# Substitutions in a nanobody designed against a HicB family protein

The target is a HicB family protein from Desulforhabdus.

Target sequence: MFALYQPDGGIFGVGETIEAARADAAEWLDGGLDEANRAEISSPDRHDTGNKLYIRECTERLAAAIRKEAGTVVFDINDKGMLDLVEVID

Starting nanobody (VHH), numbered sequentially along the chain: EVQLQASGGGLVQAGGSLRLSCAASGRTDGIDVMAWFRQAPGKEREFVTAIKWSSGRTSYTDSVKGRFTISRDNAKNTVYLEMNSLKPEDTAVYYCATYVYDEDYPGDRNFFKRYWGQGTQVTVSS

Predicted starting complex, target first:
Amino acid sequence: MFALYQPDGGIFGVGETIEAARADAAEWLDGGLDEANRAEISSPDRHDTGNKLYIRECTERLAAAIRKEAGTVVFDINDKGMLDLVEVID
Amino acid sequence: EVQLQASGGGLVQAGGSLRLSCAASGRTDGIDVMAWFRQAPGKEREFVTAIKWSSGRTSYTDSVKGRFTISRDNAKNTVYLEMNSLKPEDTAVYYCATYVYDEDYPGDRNFFKRYWGQGTQVTVSS
């Protein structure tokens, strides 16, 4: 699973591929697919910071929590360099 | 923008207690969640606890359950972290954070922006 996200913001899209994550995010971004296409592809070793958009591999449980949309999703990068679910605050 | 001011850190012996405070100011009407994170030397920042602003519902990471209590004072836009039975492994810089709904994004997907306060040092000696 991949997530298109902002480190100090939200997760805008999730998908089984990078392109699926961009397509999902495009529905929620003001700049649509043009903005989604500008997201930088990240890797396990990279620190993502600030207001930029990134695509990073994420766990399936994080993607499922985003699709449910049932509260504030707290996420973080785990020890494998993946975005993972920390908590859902409902 | 929201500004956060954290305070209450210090040096304490194992088994001791501390109370941290985090006051929110600025545009506070969109606050959805307030949370505490911590970062120990040489470690990644980790989630500690959070409180849902509207309901008062709380969540805790497992290592602090039964020892730490988050609470809020709505009138003061302030959250507190009461830390009891402190252990040396609780030594860290503690950061408060707030999650504010981003009203620019429509629909069912809950979007937020996260704002960070300055850290406050907690040191627990054995």

All structures and binding effects described here are computed predictions, not measurements.

## Y99D

For the Y99D mutant, the predicted affinity declines. In the starting design, Tyr99 of the binder's CDR3 rests against target Thr72 and Val74. The mutant cannot be placed reliably on the target, but a short, charged aspartate is plausibly a poor replacement for a ring covering these partly nonpolar side chains. Tyr99 stays.

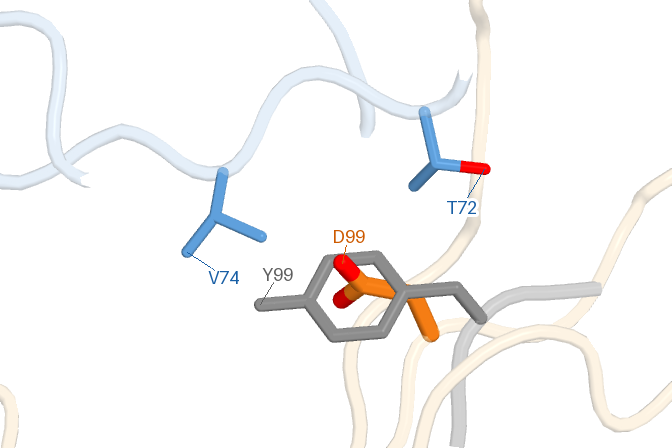
Y99D beside target Thr72 and Val74, with the old side chain in gray, the new one in orange and target residues in blue. In every panel, a dashed line is a polar contact in that particular model; the description keeps to bonds found in a majority of the models.

## A50S

After A50S, the binder is expected to bind about as before. Ala50 in CDR2 sits against target Ile89, which serine only grazes. The added hydroxyl appears to offer nothing to this hydrophobic neighbour, and the substitution is not kept.

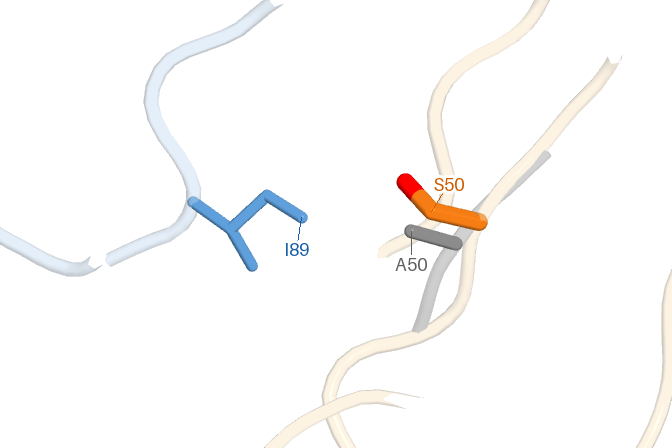
A50S beside target Ile89.

## Y105K

Y105K leaves predicted binding level with the best design so far. Tyr105 in CDR3 contacts target Phe12 and Leu29. Lysine keeps the Phe12 contact and forms a salt bridge with target Asp30, while binder Asn110 loses its hydrogen bond to the backbone of target Gly71. The gains and losses may cancel, and Tyr105 is retained.

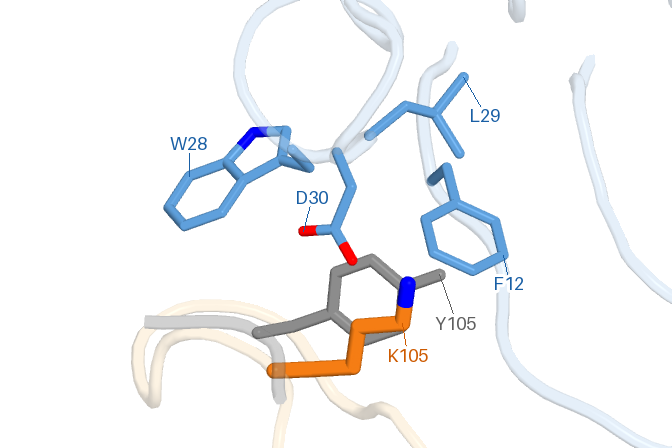
Y105K with target Phe12, Trp28, Leu29 and Asp30.

## N110Y

N110Y is predicted to leave binding essentially unchanged. Asn110 in CDR3 lies against target Gly71 and hydrogen-bonds to its backbone. Tyrosine preserves the contact without the bond, suggesting that this bond contributes little. The substitution is not carried forward.

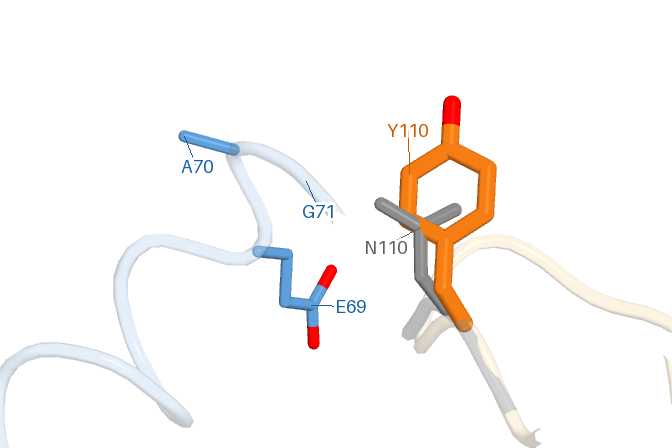
N110Y near target Glu69, Ala70 and Gly71.

## Y99H and R109A

Modelled against the target, the Y99H/R109A mutant shows a large loss in affinity. Before substitution, Arg109 in CDR3 forms salt bridges with target Asp24 and Glu69, hydrogen-bonds to the Phe12 backbone and leans on Trp28 and Ile66. Alanine can supply little of this, and histidine alters the ring that meets target Thr72 and Val74. The mutant has no dependable bound structure, and the loss cannot be assigned to either substitution alone. Neither is kept.

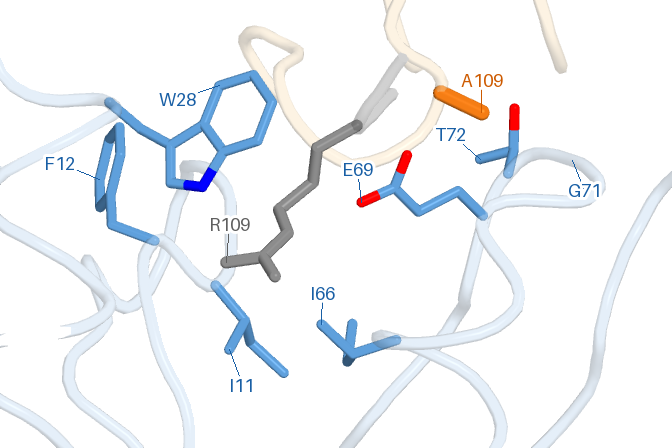
R109A, with the mutant overlaid on the earlier design's pose, among target residues including Phe12, Trp28, Ile66 and Glu69.

## K52W

The K52W mutant's computed affinity for the target decreases. Lys52 in CDR2 touches target Ile89, near the acidic end of the target chain. How the mutant sits is uncertain, so the loss of positive charge and the bulk of the indole are only possible causes. Lys52 remains.

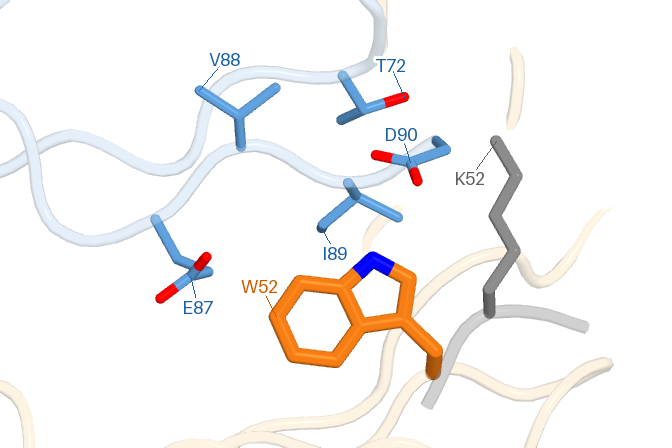
K52W with target Thr72 and the stretch from Glu87 to Asp90.

## Y105P

For the Y105P mutant, predicted affinity holds steady. Proline gives up the contacts of binder Tyr105 with target Phe12 and Leu29 and only brushes Trp28. An aromatic ring thus seems dispensable at this CDR3 position, although removing it brings no advantage. The starting design is still the best so far.

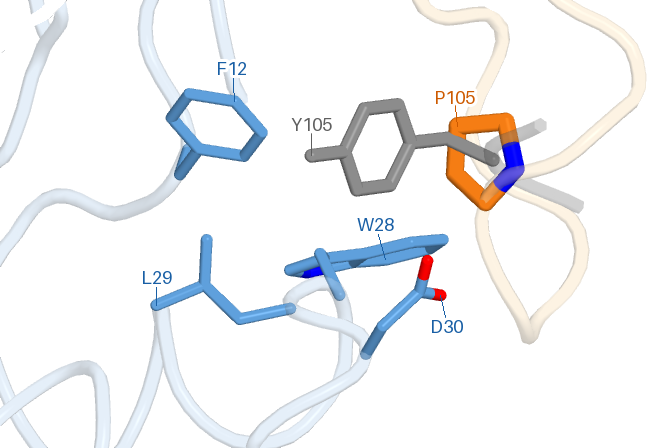
Y105P with target Phe12, Trp28, Leu29 and Asp30.

## S59K

After S59K, the binder is predicted to bind more tightly. Ser59 in CDR2 touches and hydrogen-bonds to target Glu87. Lysine forms a salt bridge with that glutamate and also reaches target Ile89. Its charged tip and long hydrocarbon stem probably suit this pairing of acidic and hydrophobic residues. S59K is carried forward.

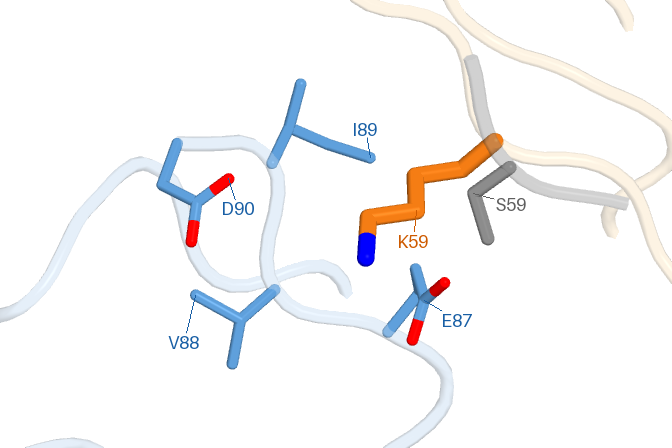
S59K beside target Glu87, Val88, Ile89 and Asp90.

## Y99T and R114K

Y99T with R114K sends predicted binding far below the best design so far. In the starting structure, Arg114 in CDR3 forms a salt bridge with target Asp8 and hydrogen-bonds to the backbones of Pro7 and Asp8. Lysine retains the charge but lacks the branched guanidinium group, while threonine offers target Thr72 and Val74 less surface than binder Tyr99 does. Either change could matter, and the mutant's placement is too uncertain to show which contacts survive. Both are dropped.

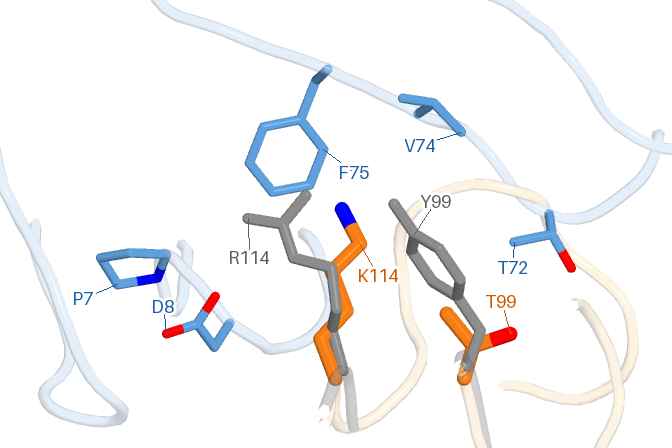
R114K and Y99T, overlaid on the earlier design's pose, with target Pro7, Asp8, Thr72, Val74 and Phe75.

## G107L

G107L is predicted to weaken binding. Neither glycine nor leucine at this CDR3 position makes a lasting target contact, but other contacts shift. Binder Tyr105 and Pro106 now meet target Trp28, and binder Arg57 hydrogen-bonds to the backbone of target Asp90. Meanwhile, binder Tyr105 loses target Leu29 and binder Arg109 loses target Ile66. Glycine may permit a loop shape that leucine disfavors, and it is retained.

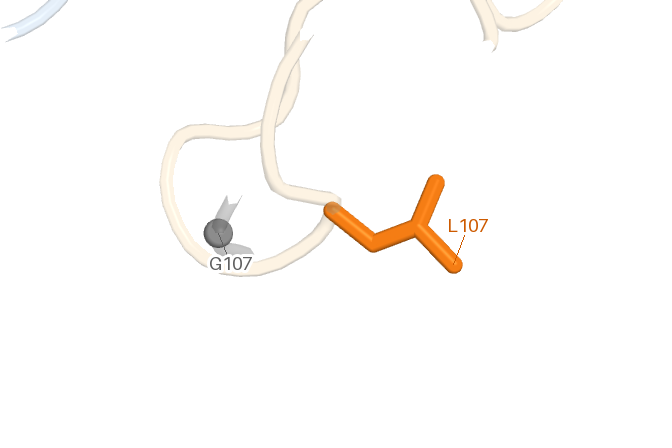
G107L, with the earlier binder overlaid on the new pose and no target residue near enough to draw.

## V33N

Modelled against the target, V33N gives a loss in affinity. Val33 in CDR1 spans target Thr72 and Ile89. Asparagine reaches only Ile89, and binder Lys59 loses its own contact with that residue. A compact, nonpolar side chain seems to fit here better than an amide, and Val33 stays.

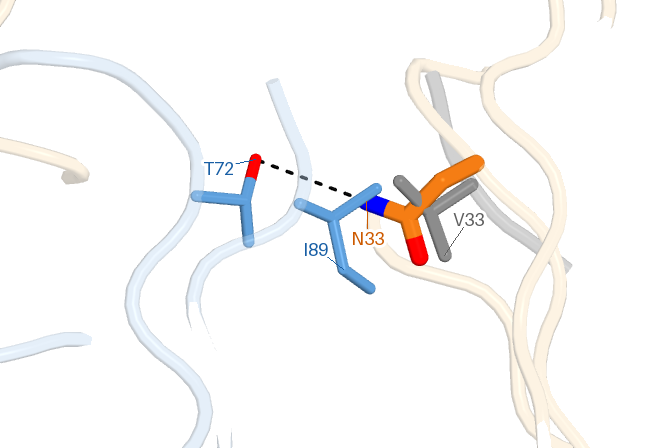
V33N with target Thr72 and Ile89.

## Y101P and F112N

The Y101P/F112N mutant's predicted affinity increases. Both positions lie in CDR3. Binder Asn112 keeps the backbone hydrogen bond that Phe112 makes with target Gly10, and replaces the ring's contact with target Thr72 by a hydrogen bond. Binder position 101 has no persistent target contact before or after, though proline could stiffen the loop. The new bond, a stiffer loop or both may account for the gain, and the two substitutions are carried forward together.

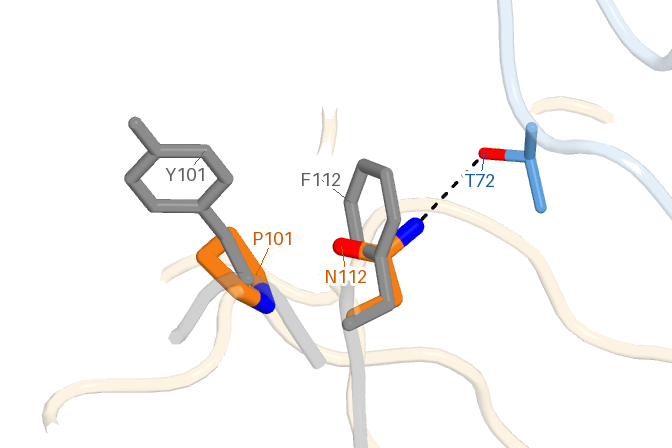
F112N and Y101P with target Thr72.

## F111W

For the F111W mutant, computed affinity declines sharply. Phe111 in CDR3 nestles against target Phe12 and Trp28. Tryptophan keeps these partners and adds target Gly10 and Ile11, but the backbone hydrogen bond between binder Asn112 and target Gly10 disappears. The larger ring may push the two backbones apart, at a cost that the extra contacts do not repay. Phe111 is kept.

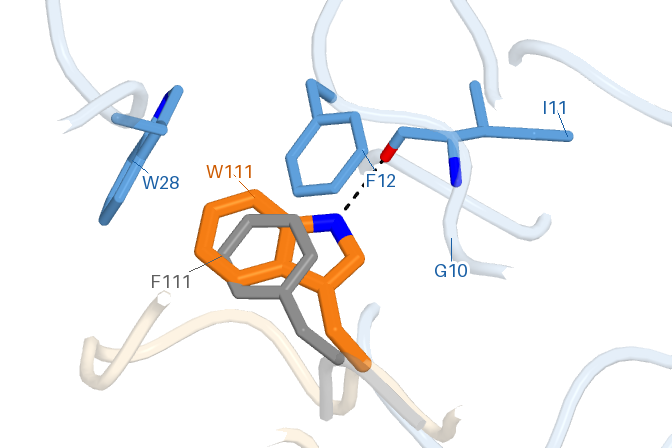
F111W with target Gly10, Ile11, Phe12 and Trp28.

## K52M

After K52M, the binder is expected to bind much more loosely. Binder Lys52 by now contacts target Ile89 and Asp90, and methionine does the same. Elsewhere, binder Lys59 loses target Ile89, binder Tyr105 gains target Trp28, and binder Lys113 gains a hydrogen bond to target Gln6. These shifts do not readily explain so large an effect. Since methionine and tryptophan both remove a positive charge near the target's acidic C-terminus, charge is a reasonable common explanation. Lys52 stays.

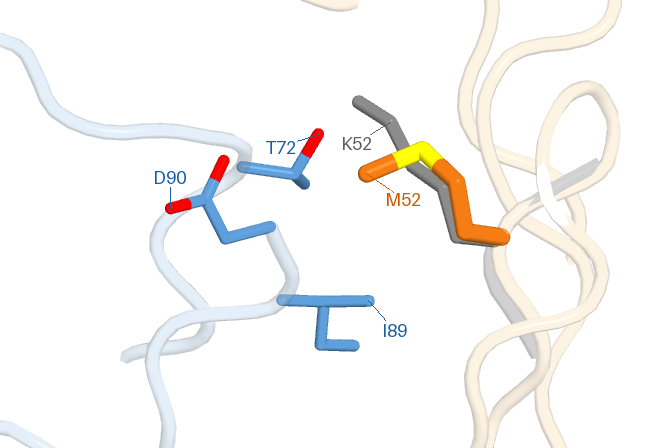
K52M with target Thr72, Ile89 and Asp90.

## F111P

F111P puts predicted binding far below the best design so far. Proline at binder position 111 still touches target Phe12 but no longer reaches Trp28. Binder Arg109 also stops resting on target Glu69, while framework Arg45 gains a salt bridge with target Asp76. Together with F111W, this suggests that the site fits phenylalanine closely, although proline may also distort the backbone. The substitution is discarded.

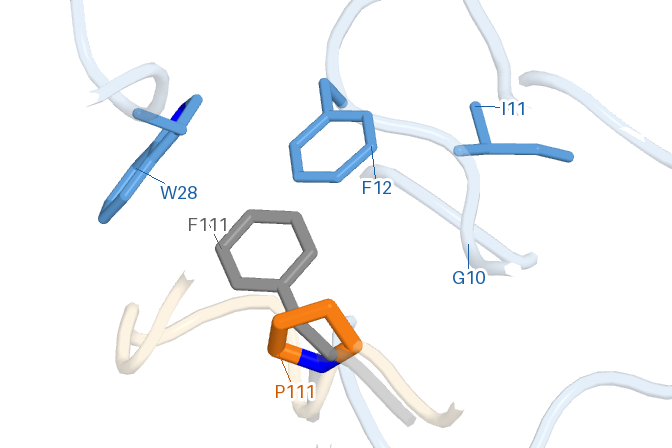
F111P with target Gly10, Ile11, Phe12 and Trp28.

## R57N

R57N is predicted to strengthen binding. Arg57 in CDR2 lies against target Asp90 and forms a salt bridge with it, whereas asparagine hardly reaches it. The contacts do not explain the gain, though exposed salt bridges often contribute little once the costs of shedding water and fixing a long side chain are paid. R57N is carried forward.

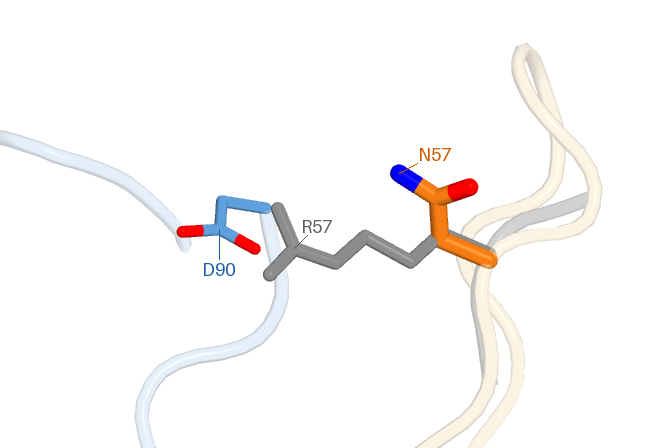
R57N beside target Asp90.

## Y105E

Modelled against the target, Y105E shows a loss in affinity. At this stage binder Tyr105 contacts target Phe12 and Leu29 and hydrogen-bonds to Glu35, while glutamate holds no stable contact. Because lysine and proline are tolerated here, albeit in an earlier design, loss of the ring alone is an unlikely cause. Repulsion from target Asp30 and Glu35 would fit all three mutants. Tyr105 is retained.

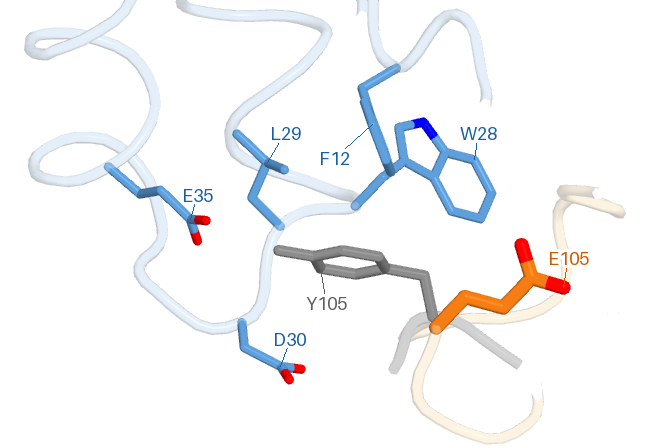
Y105E with target Phe12, Trp28, Leu29, Asp30 and Glu35.

## D104E

The D104E mutant's predicted affinity is maintained. Both aspartate and glutamate at this CDR3 position make only glancing contact with target Asp30. Lengthening a peripheral side chain without changing its charge appears to matter little, and Asp104 stays.

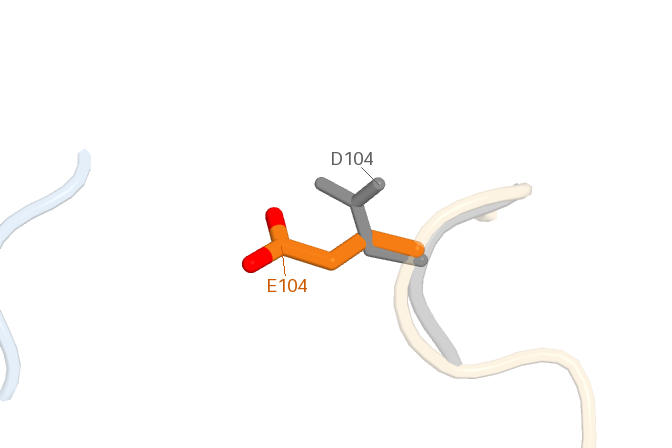
D104E, with no target residue near enough to draw.

## N110Q

For the N110Q mutant, predicted affinity improves. Binder Asn110 no longer has a consistent target contact in the best design so far, and glutamine gains none. Binder Lys59 loses its salt bridge with target Glu87, and binder Arg109 loses both its salt bridge with target Asp24 and its hydrogen bond to the Phe12 backbone. These changes leave the improvement unexplained. N110Q is carried forward.

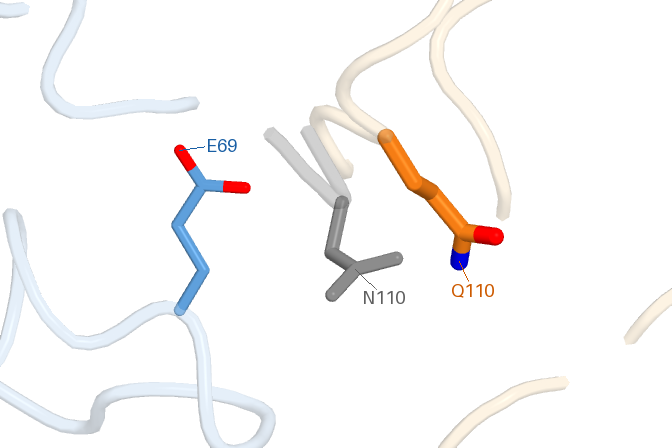
N110Q near target Glu69.

## The design with S59K, Y101P, F112N, R57N and N110Q

The best design overall combines these five substitutions. It is predicted to bind far better than the starting nanobody, and its interface is modelled with confidence.

Final sequence: EVQLQASGGGLVQAGGSLRLSCAASGRTDGIDVMAWFRQAPGKEREFVTAIKWSSGNTKYTDSVKGRFTISRDNAKNTVYLEMNSLKPEDTAVYYCATYVPDEDYPGDRQFNKRYWGQGTQVTVSS

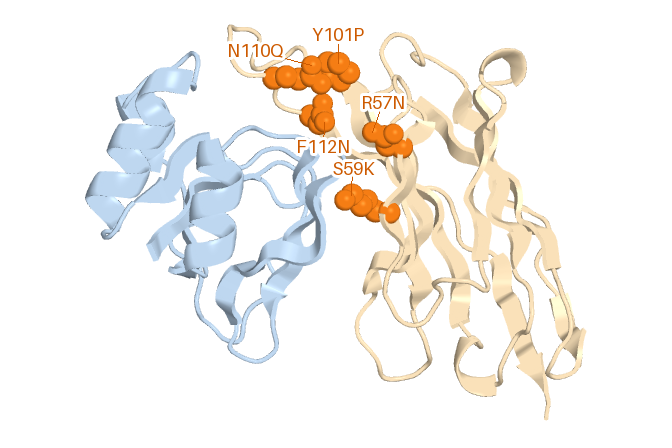
The whole final complex, with the target in pale blue, the binder in pale orange and the side chains that differ from the start as orange spheres.

## What the predictions favor against this target

Around target Phe12 and Trp28, the predictions favor phenylalanine at binder position 111, flanked by Arg109, which also pairs with target Glu69. Binder Asn112 holds a backbone hydrogen bond to target Gly10, Arg114 and Trp116 engage target Asp8, and Tyr99 covers target Thr72. The case for the two arginines, and for Asn112 with Pro101, rests on double mutants and so is less direct.

Along the target's C-terminal stretch, the predictions favor nonpolar contact with Ile89 and positive charge near Glu87 and Asp90, supplied by binder Val33, Lys52 and Lys59. Charge does not help everywhere, since asparagine is preferred to arginine at binder position 57. Glutamine is preferred at position 110, for no evident structural reason.

On the binder, the changes to avoid are tryptophan or proline at 111, uncharged replacements at 52, acidic residues at 99 or 105, asparagine at 33 and leucine in place of Gly107. Positions 50 and 104 tolerate the conservative substitutions tried, and 105 accepts lysine or proline, all without a predicted gain in binding.